User: The target is a Rieske domain-containing protein from Cytophagales: MMRKSLFFMLLLGACSSDLSDEAIAPASFPDEVINLNLPAYNDLRTKGWMYINNIGVRGVILYHVPNTQEYYAFERNCTFQPYEACSTVEVHSSGLFMIDPCCSSQFDFSGNPMSAPAVTPLRRYDIGKAGDNTIIITDNIF
The starting binder is this nanobody: DVQLVESGGGLVQPGGSLRLSCAASESIFFAYSIAWYRQGPGEQRELVAVILNGDETDYADSVKGRFTISRDNAKNMVYLLMSNLRPEDTAVYYCNRVRRGPWGQGTQVTVSS

Predicted complex (target, then binder):
Amino acid sequence: MMRKSLFFMLLLGACSSDLSDEAIAPASFPDEVINLNLPAYNDLRTKGWMYINNIGVRGVILYHVPNTQEYYAFERNCTFQPYEACSTVEVHSSGLFMIDPCCSSQFDFSGNPMSAPAVTPLRRYDIGKAGDNTIIITDNIF
Amino acid sequence: DVQLVESGGGLVQPGGSLRLSCAASESIFFAYSIAWYRQGPGEQRELVAVILNGDETDYADSVKGRFTISRDNAKNMVYLLMSNLRPEDTAVYYCNRVRRGPWGQGTQVTVSS
């Protein structure tokens, strides 16, 4: 009686990819008003990015898309093992990509993973424009 | 997410006034920036007026001096007072958080003799 497929099914179930990390926690924060003319935001103009660490789950990387009027706001909580204490993305010292030093996942400035183990893009918060020199980071996920 | 519902539109003669209302489903005023937008026939939606979560306001050049945005935190309301209306102010008016969307139904304003 060779119908012990329960053993086979249990082994296959144990190898399920659903052992992956939980989703990044929800964030709720007041609109972050950014007046681009203020000296506090000069790094955004000169480097093209800066940290906004008082919003999001683990802070935000605010990025200026080169040669445009567009900005991206990336959640710094890495999408791989997001509950690990070290799972926080930073801009690499080269300024050319973002990296989680804990797991070595790399992300481009569209938020897309460039290397394992992360396979999910970084969360992006929606940005509104309130005139020529004011942008607003919202907790709406894009 | 907060629900925002526009009202107060109608037909008005040139030089007239209207006050638009934006009712919020919850208390949001220390947390959110709210704006009025408009879209005329065959036109793109444009920002008209904004009130930031710190109560600073700004206006499109085409309405500056004629329109006033305000809010009443106790009533969960944002208003757009429109004065000295012109035919080119004819549009569907929307209130929203300062973001890409989603959009409500809006309220129609028609300025015509």
């Amino acid at each position: 009686m060779m119908r012990k497929s329960l053993f086979f099914m249990l082994l296959l179930g144990a190898c399920s990819s659903d052992l992956s990390d939980e989703a990044i926690a929800p964030a709720s924060f007041p609109d972050e008003v950014i007046n681009l003319n203020l000296p506090a935001y000069n790094d955004l103009r000169t480097k093209g990015w800066m940290y906004i660490n008082n919003i999001g789950v683990r802070g935000v990387i605010l990025y200026h898309v080169p040669n445009t009027q567009e900005y991206y706001a990336f959640e710094r909580n890495c999408t791989f093992q997001p509950y690990e204490a070290c799972s926080t993305v930073e801009v690499h010292s080269s300024g050319l990509f973002m990296i989680d030093p804990c797991c070595s996942s790399q992300f481009d400035f569209s938020g897309n993973p460039m290397s394992a183990p992360a396979v999910t893009p970084l969360r992006r918060y929606d940005i509104g424009k309130a005139g020529d020199n004011t942008i607003i980071i919202t907790d709406n996920i894009f | 997410d907060v629900q925002l519902v526009e009202s107060g539109g109608g037909l008005v003669q040139p030089g007239g006034s209207l006050r638009l209302s934006c009712a919020a489903s919850e208390s949001i005023f220390f947390a959110y920036s709210i704006a009025w937008y408009r879209q005329g026939p065959g036109e793109q939606r444009e920002l008209v007026a904004v009130i930031l979560n710190g109560d600073e306001t700004d206006y499109a050049d085409s309405v500056k001096g004629r329109f006033t945005i305000s809010r009443d935190n106790a009533k969960n309301m944002v208003y757009l007072l429109m004065s000295n209306l012109r035919p080119e102010d004819t549009a569907v008016y929307y209130c929203n958080r300062v973001r890409r969307g989603p959009w409500g139904q809006g309220t129609q304003v028609t300025v015509s003799s």
How does it sit on the target?

Advisor: Nothing here is measured in a lab; the structures and the outcomes are all computed predictions. Numbering runs sequentially along each chain, not by an antibody scheme.

The binder's Ala31, Ser33 and Asn53 hydrogen-bond with target Asp31, and its Arg97 forms salt bridges to target Asp31 and Asp139. Binder Val50 and Val98 rest against the target strand from Gly128 to Ala130, while binder Arg100 reaches target Asp126 and Phe142. Each trial is compared with the parent, the best design so far.

User: The first trial changes valine 98 to isoleucine in CDR3, where the valine lies against target Gly128, Lys129 and Ile136. Is that likely to hurt the interaction?

Advisor: Yes, it is predicted to hurt. No reliable pose emerges, so the contacts can't say why one extra carbon is unwelcome in this design. The starting design remains the parent.

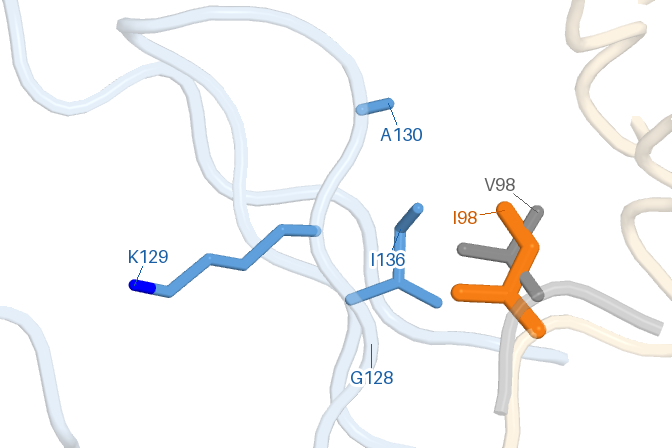
Valine 98 to isoleucine beside target Gly128, Lys129, Ala130 and Ile136, with the old side chain gray, the new one orange and target residues blue. These views use one predicted model apiece and draw its polar contacts as dashes; some don't hold up in repeat predictions, and the text doesn't count them.

User: In CDR2, Leu52 only grazes target Val33, Ala130 and Ile136. Is leucine 52 to phenylalanine likely to be harmful?

Advisor: No, likely neutral. The ring settles against all three and target Thr134, and the binder's framework Leu47 meets target Ala130. The added packing brings no clear predicted gain, so the parent stays.

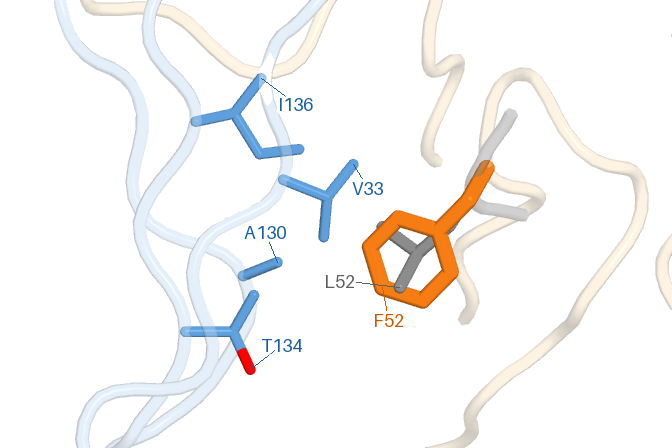
Leucine 52 to phenylalanine, with target Val33, Ala130, Thr134 and Ile136.

User: Phe30 in CDR1 brushes target Pro30, and Arg97 in CDR3 pairs with target Asp31 and Asp139. Do phenylalanine 30 to histidine and arginine 97 to lysine together help or hurt?

Advisor: They hurt badly in the prediction, leaving no dependable pose. Lysine keeps the charge but may bridge two carboxylates less well than arginine's broad tip. Neither change is tested alone, so the blame can't be assigned.

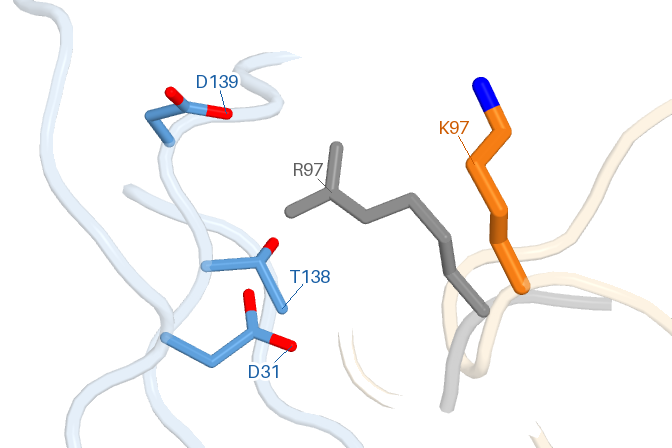
Arginine 97 to lysine, with target Asp31, Thr138 and Asp139.

User: Would phenylalanine 30 to proline, at that same lightly touching position, leave the binder binding any differently?

Advisor: Yes, more strongly, as modelled. The proline still only skims target Pro30, but binder Leu47 now meets target Ala130 and binder Arg100 gains a salt bridge to target Asp126. Proline restricts the backbone, so it may help by shaping CDR1. This design becomes the parent.

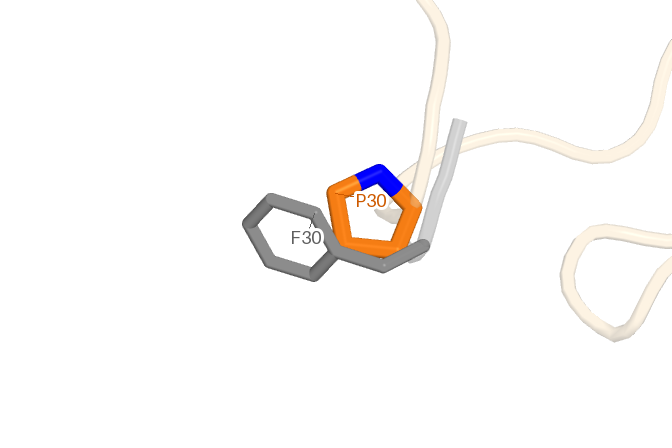
Phenylalanine 30 to proline, with no target residue near enough to be drawn.

User: In this parent, Leu52 rests against target Val33. Is leucine 52 to phenylalanine likely to hurt the interaction now?

Advisor: Yes, the predicted loss is large, and the binder can't be placed with confidence. The change was neutral before, so perhaps the snugger fit here leaves less room for a ring. Leucine stays.

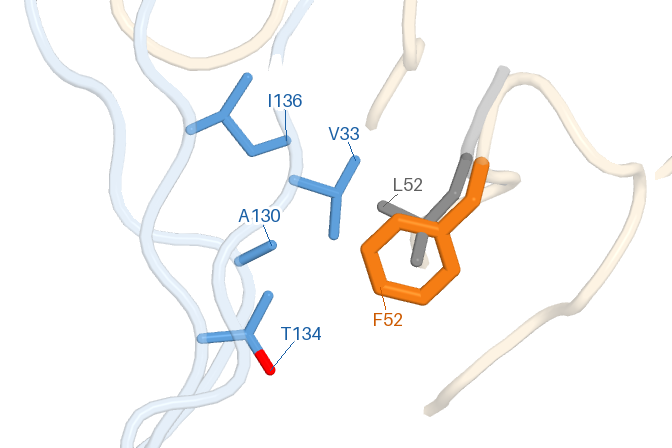
Leucine 52 to phenylalanine, overlaid on the parent's pose, with target Val33, Ala130, Thr134 and Ile136.

User: Tyr32 in CDR1 makes only slight contact with target Asp31. Is tyrosine 32 to arginine likely to be harmful?

Advisor: Yes, likely harmful, and the parent is kept. A positive charge near an aspartate sounds attractive, but this variant has no trustworthy pose, so its contacts offer no explanation.

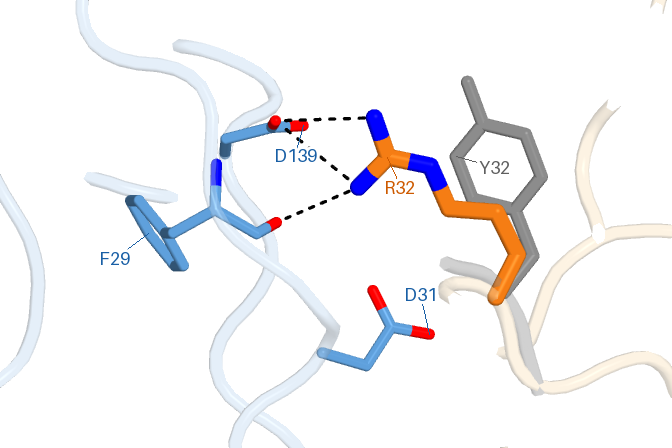
Tyrosine 32 to arginine, with target Phe29, Asp31 and Asp139.

User: Does tyrosine 32 to alanine, removing the ring that grazes target Asp31, help or hurt?

Advisor: It is predicted to hurt a great deal, again with no settled pose. Alanine may be too small to support the loop or offer the aspartate anything. Slight contact doesn't make a residue dispensable.

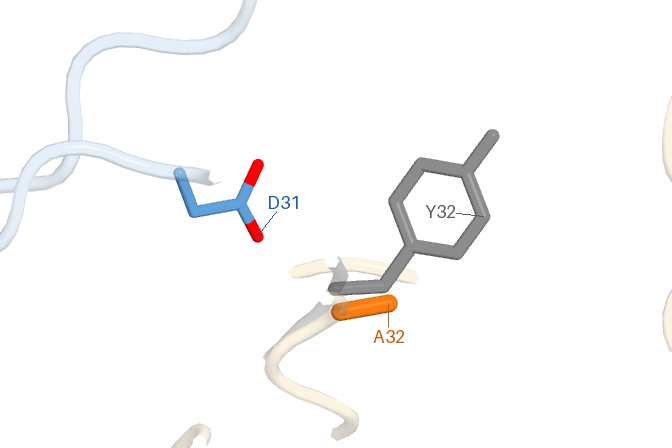
Tyrosine 32 to alanine, overlaid on the parent's pose, with target Asp31.

User: Tyr32 skims target Asp31, and Asp58 in CDR2 skims target Ala130. Would tyrosine 32 to asparagine with aspartate 58 to phenylalanine make the binder bind any differently?

Advisor: No, predicted binding is essentially the same. Asn32 remains marginal, while Phe58 lies against target Ala130 and Gly131. Binder Ala31, Ser33 and Leu52 gain contacts with target Pro30, Asp31 and Ile136, respectively. However, binder Arg97 loses both salt bridges and Leu47 leaves target Ala130. The gains and losses may cancel, and neither change is kept.

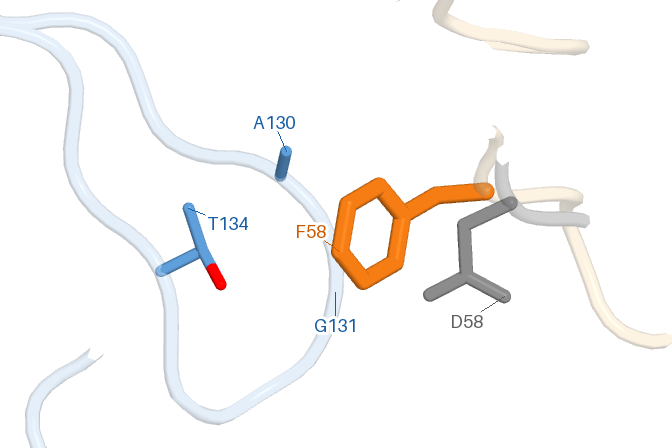
Aspartate 58 to phenylalanine, with target Ala130, Gly131 and Thr134.

User: Asn53 in CDR2 hydrogen-bonds to the backbone of target Asp31, the residue Tyr32 brushes. Is tyrosine 32 to arginine with asparagine 53 to serine likely to hurt the interaction?

Advisor: Yes, it should hurt severely, and no convincing pose appears. The arginine alone costs less in this parent, which suggests that serine adds to the damage, perhaps by being too short to reach the target backbone.

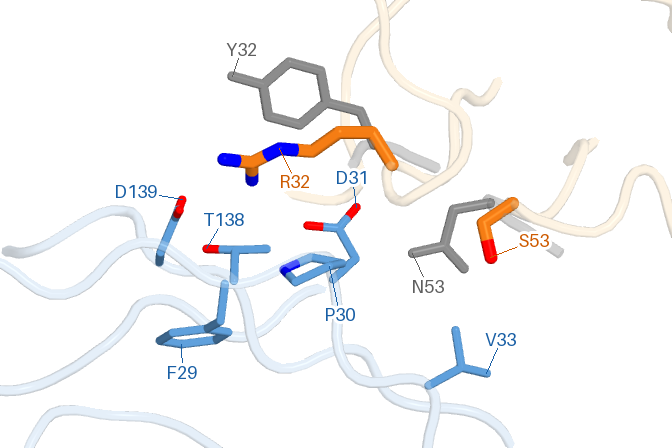
Tyrosine 32 to arginine and asparagine 53 to serine, overlaid on the parent's pose, with target Phe29, Pro30, Asp31, Val33 and Asp139.

User: Is asparagine 53 to arginine, replacing that backbone hydrogen-bond partner on its own, likely to be harmful?

Advisor: Yes, likely very harmful, with the placement left uncertain. Since both a shorter and a longer residue appear in poor variants, this spot probably suits asparagine's particular reach. The parent stands.

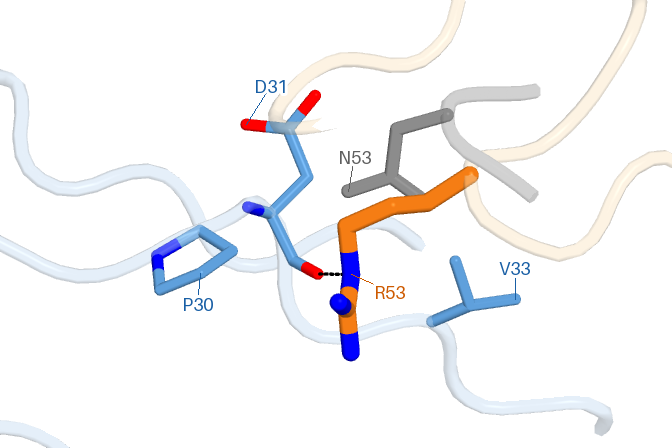
Asparagine 53 to arginine, with target Pro30, Asp31 and Val33.

User: Val98 covers target Gly128 to Ala130 and Ile136. Arg100 pairs with target Asp126 and leans on Phe142, though it sits near the like-charged target Arg124. Do valine 98 to isoleucine and arginine 100 to tyrosine help or hurt?

Advisor: Together they hurt heavily in the prediction, and no firm pose results. Tyrosine cannot keep the salt bridge, but this trial alone doesn't separate the two changes.

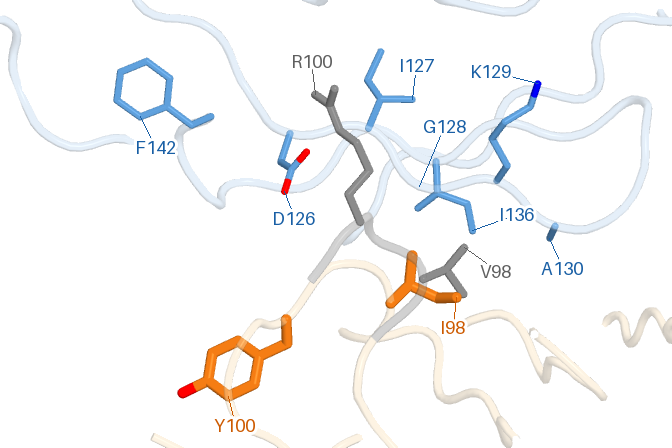
Valine 98 to isoleucine and arginine 100 to tyrosine, with target Asp126, Gly128, Lys129, Ala130, Ile136 and Phe142.

User: Ser33 in CDR1 has a backbone hydrogen bond with target Asp31, and Leu52 touches target Val33. Would serine 33 to glycine with leucine 52 to isoleucine alter binding?

Advisor: Yes, binding is expected to be much weaker, with no reliable pose. Glycine may loosen the loop, and isoleucine branches closer to the backbone, which may spoil the packing. Either could be responsible, and both are dropped.

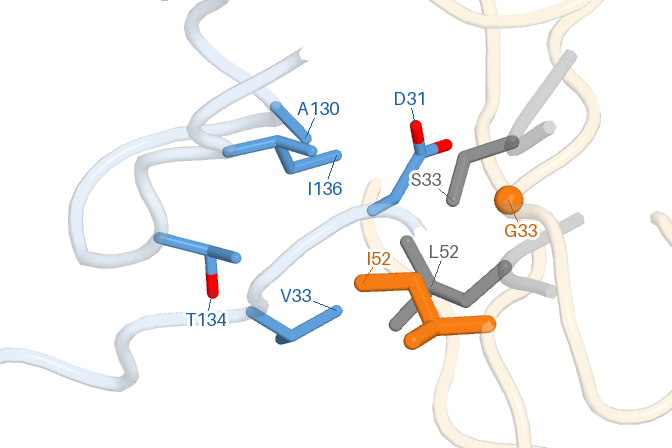
Serine 33 to glycine and leucine 52 to isoleucine, with target Asp31, Val33, Ala130, Thr134 and Ile136.

User: Is arginine 100 to tyrosine alone, at the contact with target Asp126 and Phe142, likely to hurt the interaction?

Advisor: Yes, it likely hurts greatly, again without a credible pose. This change is enough by itself for a large predicted loss. The salt bridge seems to be worth more than any relief from repulsion by target Arg124, so the arginine stays.

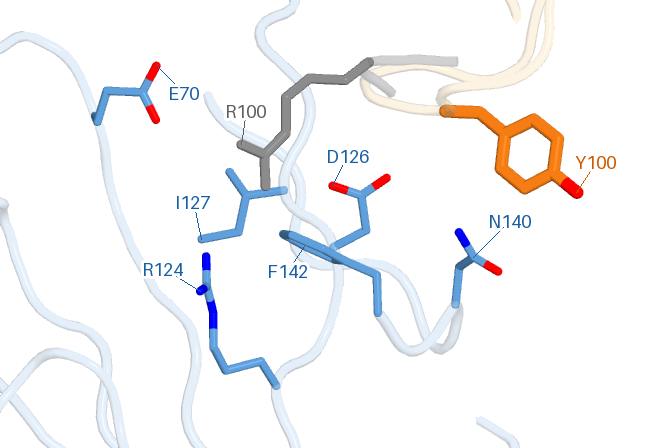
Arginine 100 to tyrosine, overlaid on the parent's pose, with target Arg124, Asp126, Asn140 and Phe142.

User: The binder's Ala31 in CDR1 shares a backbone-to-backbone hydrogen bond with target Asp31. Is alanine 31 to arginine likely to be harmful?

Advisor: No, likely beneficial. The backbone bond survives, and the new side chain hydrogen-bonds to target Ser28 and forms a salt bridge with target Asp139. Those links, beyond alanine's reach, probably outweigh binder Val50 slipping off target Ala130. This is the new parent, carrying Pro30 and Arg31.

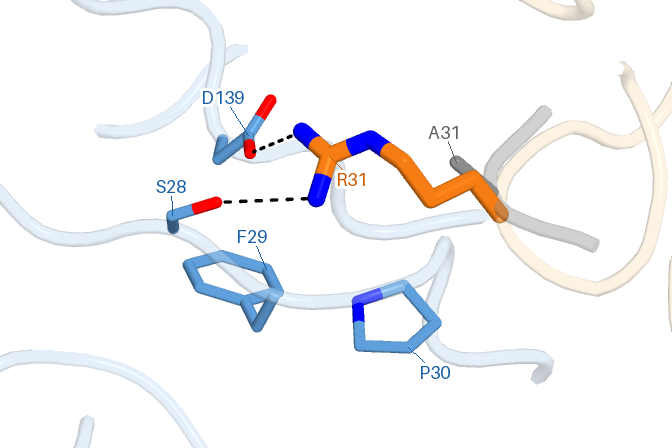
Alanine 31 to arginine, with target Ser28, Phe29, Pro30 and Asp139.

User: Arg99 in CDR3 lies at the fringe of target Asp126, Gly128 and Asn140. Does arginine 99 to lysine help or hurt?

Advisor: Neither, by the prediction. Lysine grazes the same residues, and binder Val50 regains target Ala130. With the charge preserved and the contact so light, the side chain's shape probably matters little. The parent is unchanged.

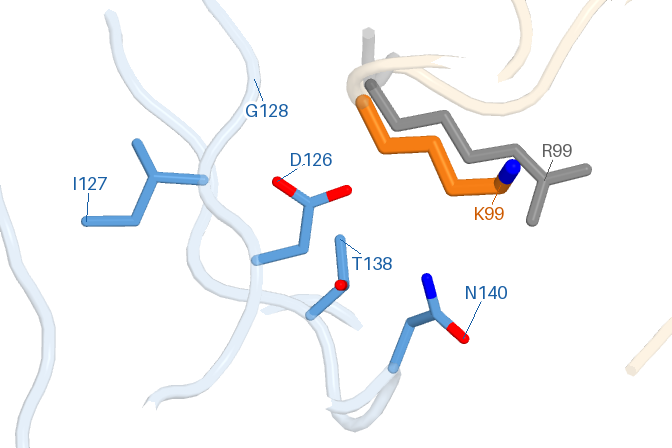
Arginine 99 to lysine, with target Asp126, Gly128, Thr138 and Asn140.

User: Tyr32 still brushes target Asp31, and Val98 covers target Gly128 to Ala130 and Ile136. Would tyrosine 32 to arginine with valine 98 to isoleucine leave this parent binding any differently?

Advisor: Yes, more strongly, as computed. Arg32 forms salt bridges with target Asp31 and Asp139 and hydrogen-bonds to the backbone of target Phe29. Ile98 keeps valine's partners. Binder Arg99 gains a hydrogen bond to target Asn140, and Arg100 adds packing and a backbone hydrogen bond with target Asp126.

Each change hurt alone in an earlier parent. Arg31 may now position the loop so that Arg32 can reach the aspartates, but neither change can be credited separately. Both are kept.

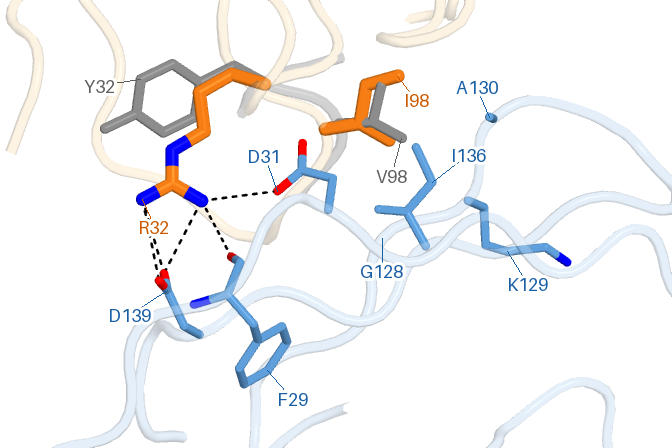
Tyrosine 32 to arginine and valine 98 to isoleucine, with target Phe29, Asp31, Gly128, Lys129, Ala130, Ile136 and Asp139.

User: Which design is best overall?

Advisor: That last one, with Pro30, Arg31, Arg32 and Ile98: DVQLVESGGGLVQPGGSLRLSCAASESIFPRRSIAWYRQGPGEQRELVAVILNGDETDYADSVKGRFTISRDNAKNMVYLLMSNLRPEDTAVYYCNRIRRGPWGQGTQVTVSS

Its predicted binding is far better than the starting design's, though the modelled interface is only moderately certain.

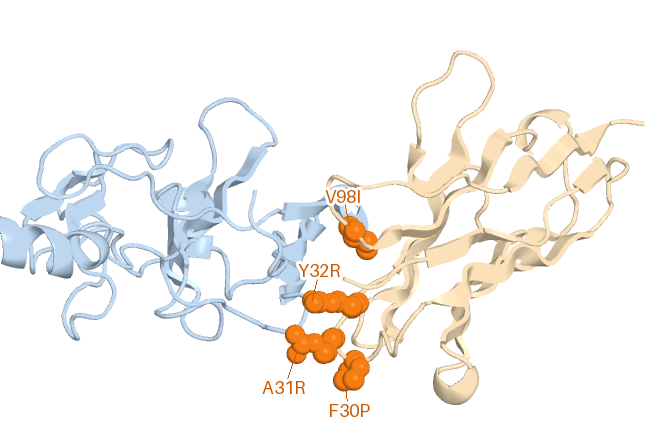
The final complex, with the target pale blue, the binder pale orange and the side chains that differ from the start as orange spheres.

User: What does this target want from a binder?

Advisor: The predictions favor positive charge facing its aspartates: binder arginines at 31, 32 and 97 around target Asp31 and Asp139, and at 100 against target Asp126 and Phe142. They also favor proline at binder position 30 and keeping the hydrogen bonds from Ser33 and Asn53 to target Asp31. Aliphatic side chains supply the packing, with binder Leu47 on target Ala130, Leu52 on target Val33, and Ile98 across the strand beside target Ile136. Binder position 99 accepts arginine or lysine.

In the binder, the predictions argue against alanine at 32, tyrosine at 100 and replacing Asn53, while added rings at 52 or 58 bring no evident gain. Context matters too: Arg32 and Ile98 are favored only as a pair, in a parent that already has Pro30 and Arg31.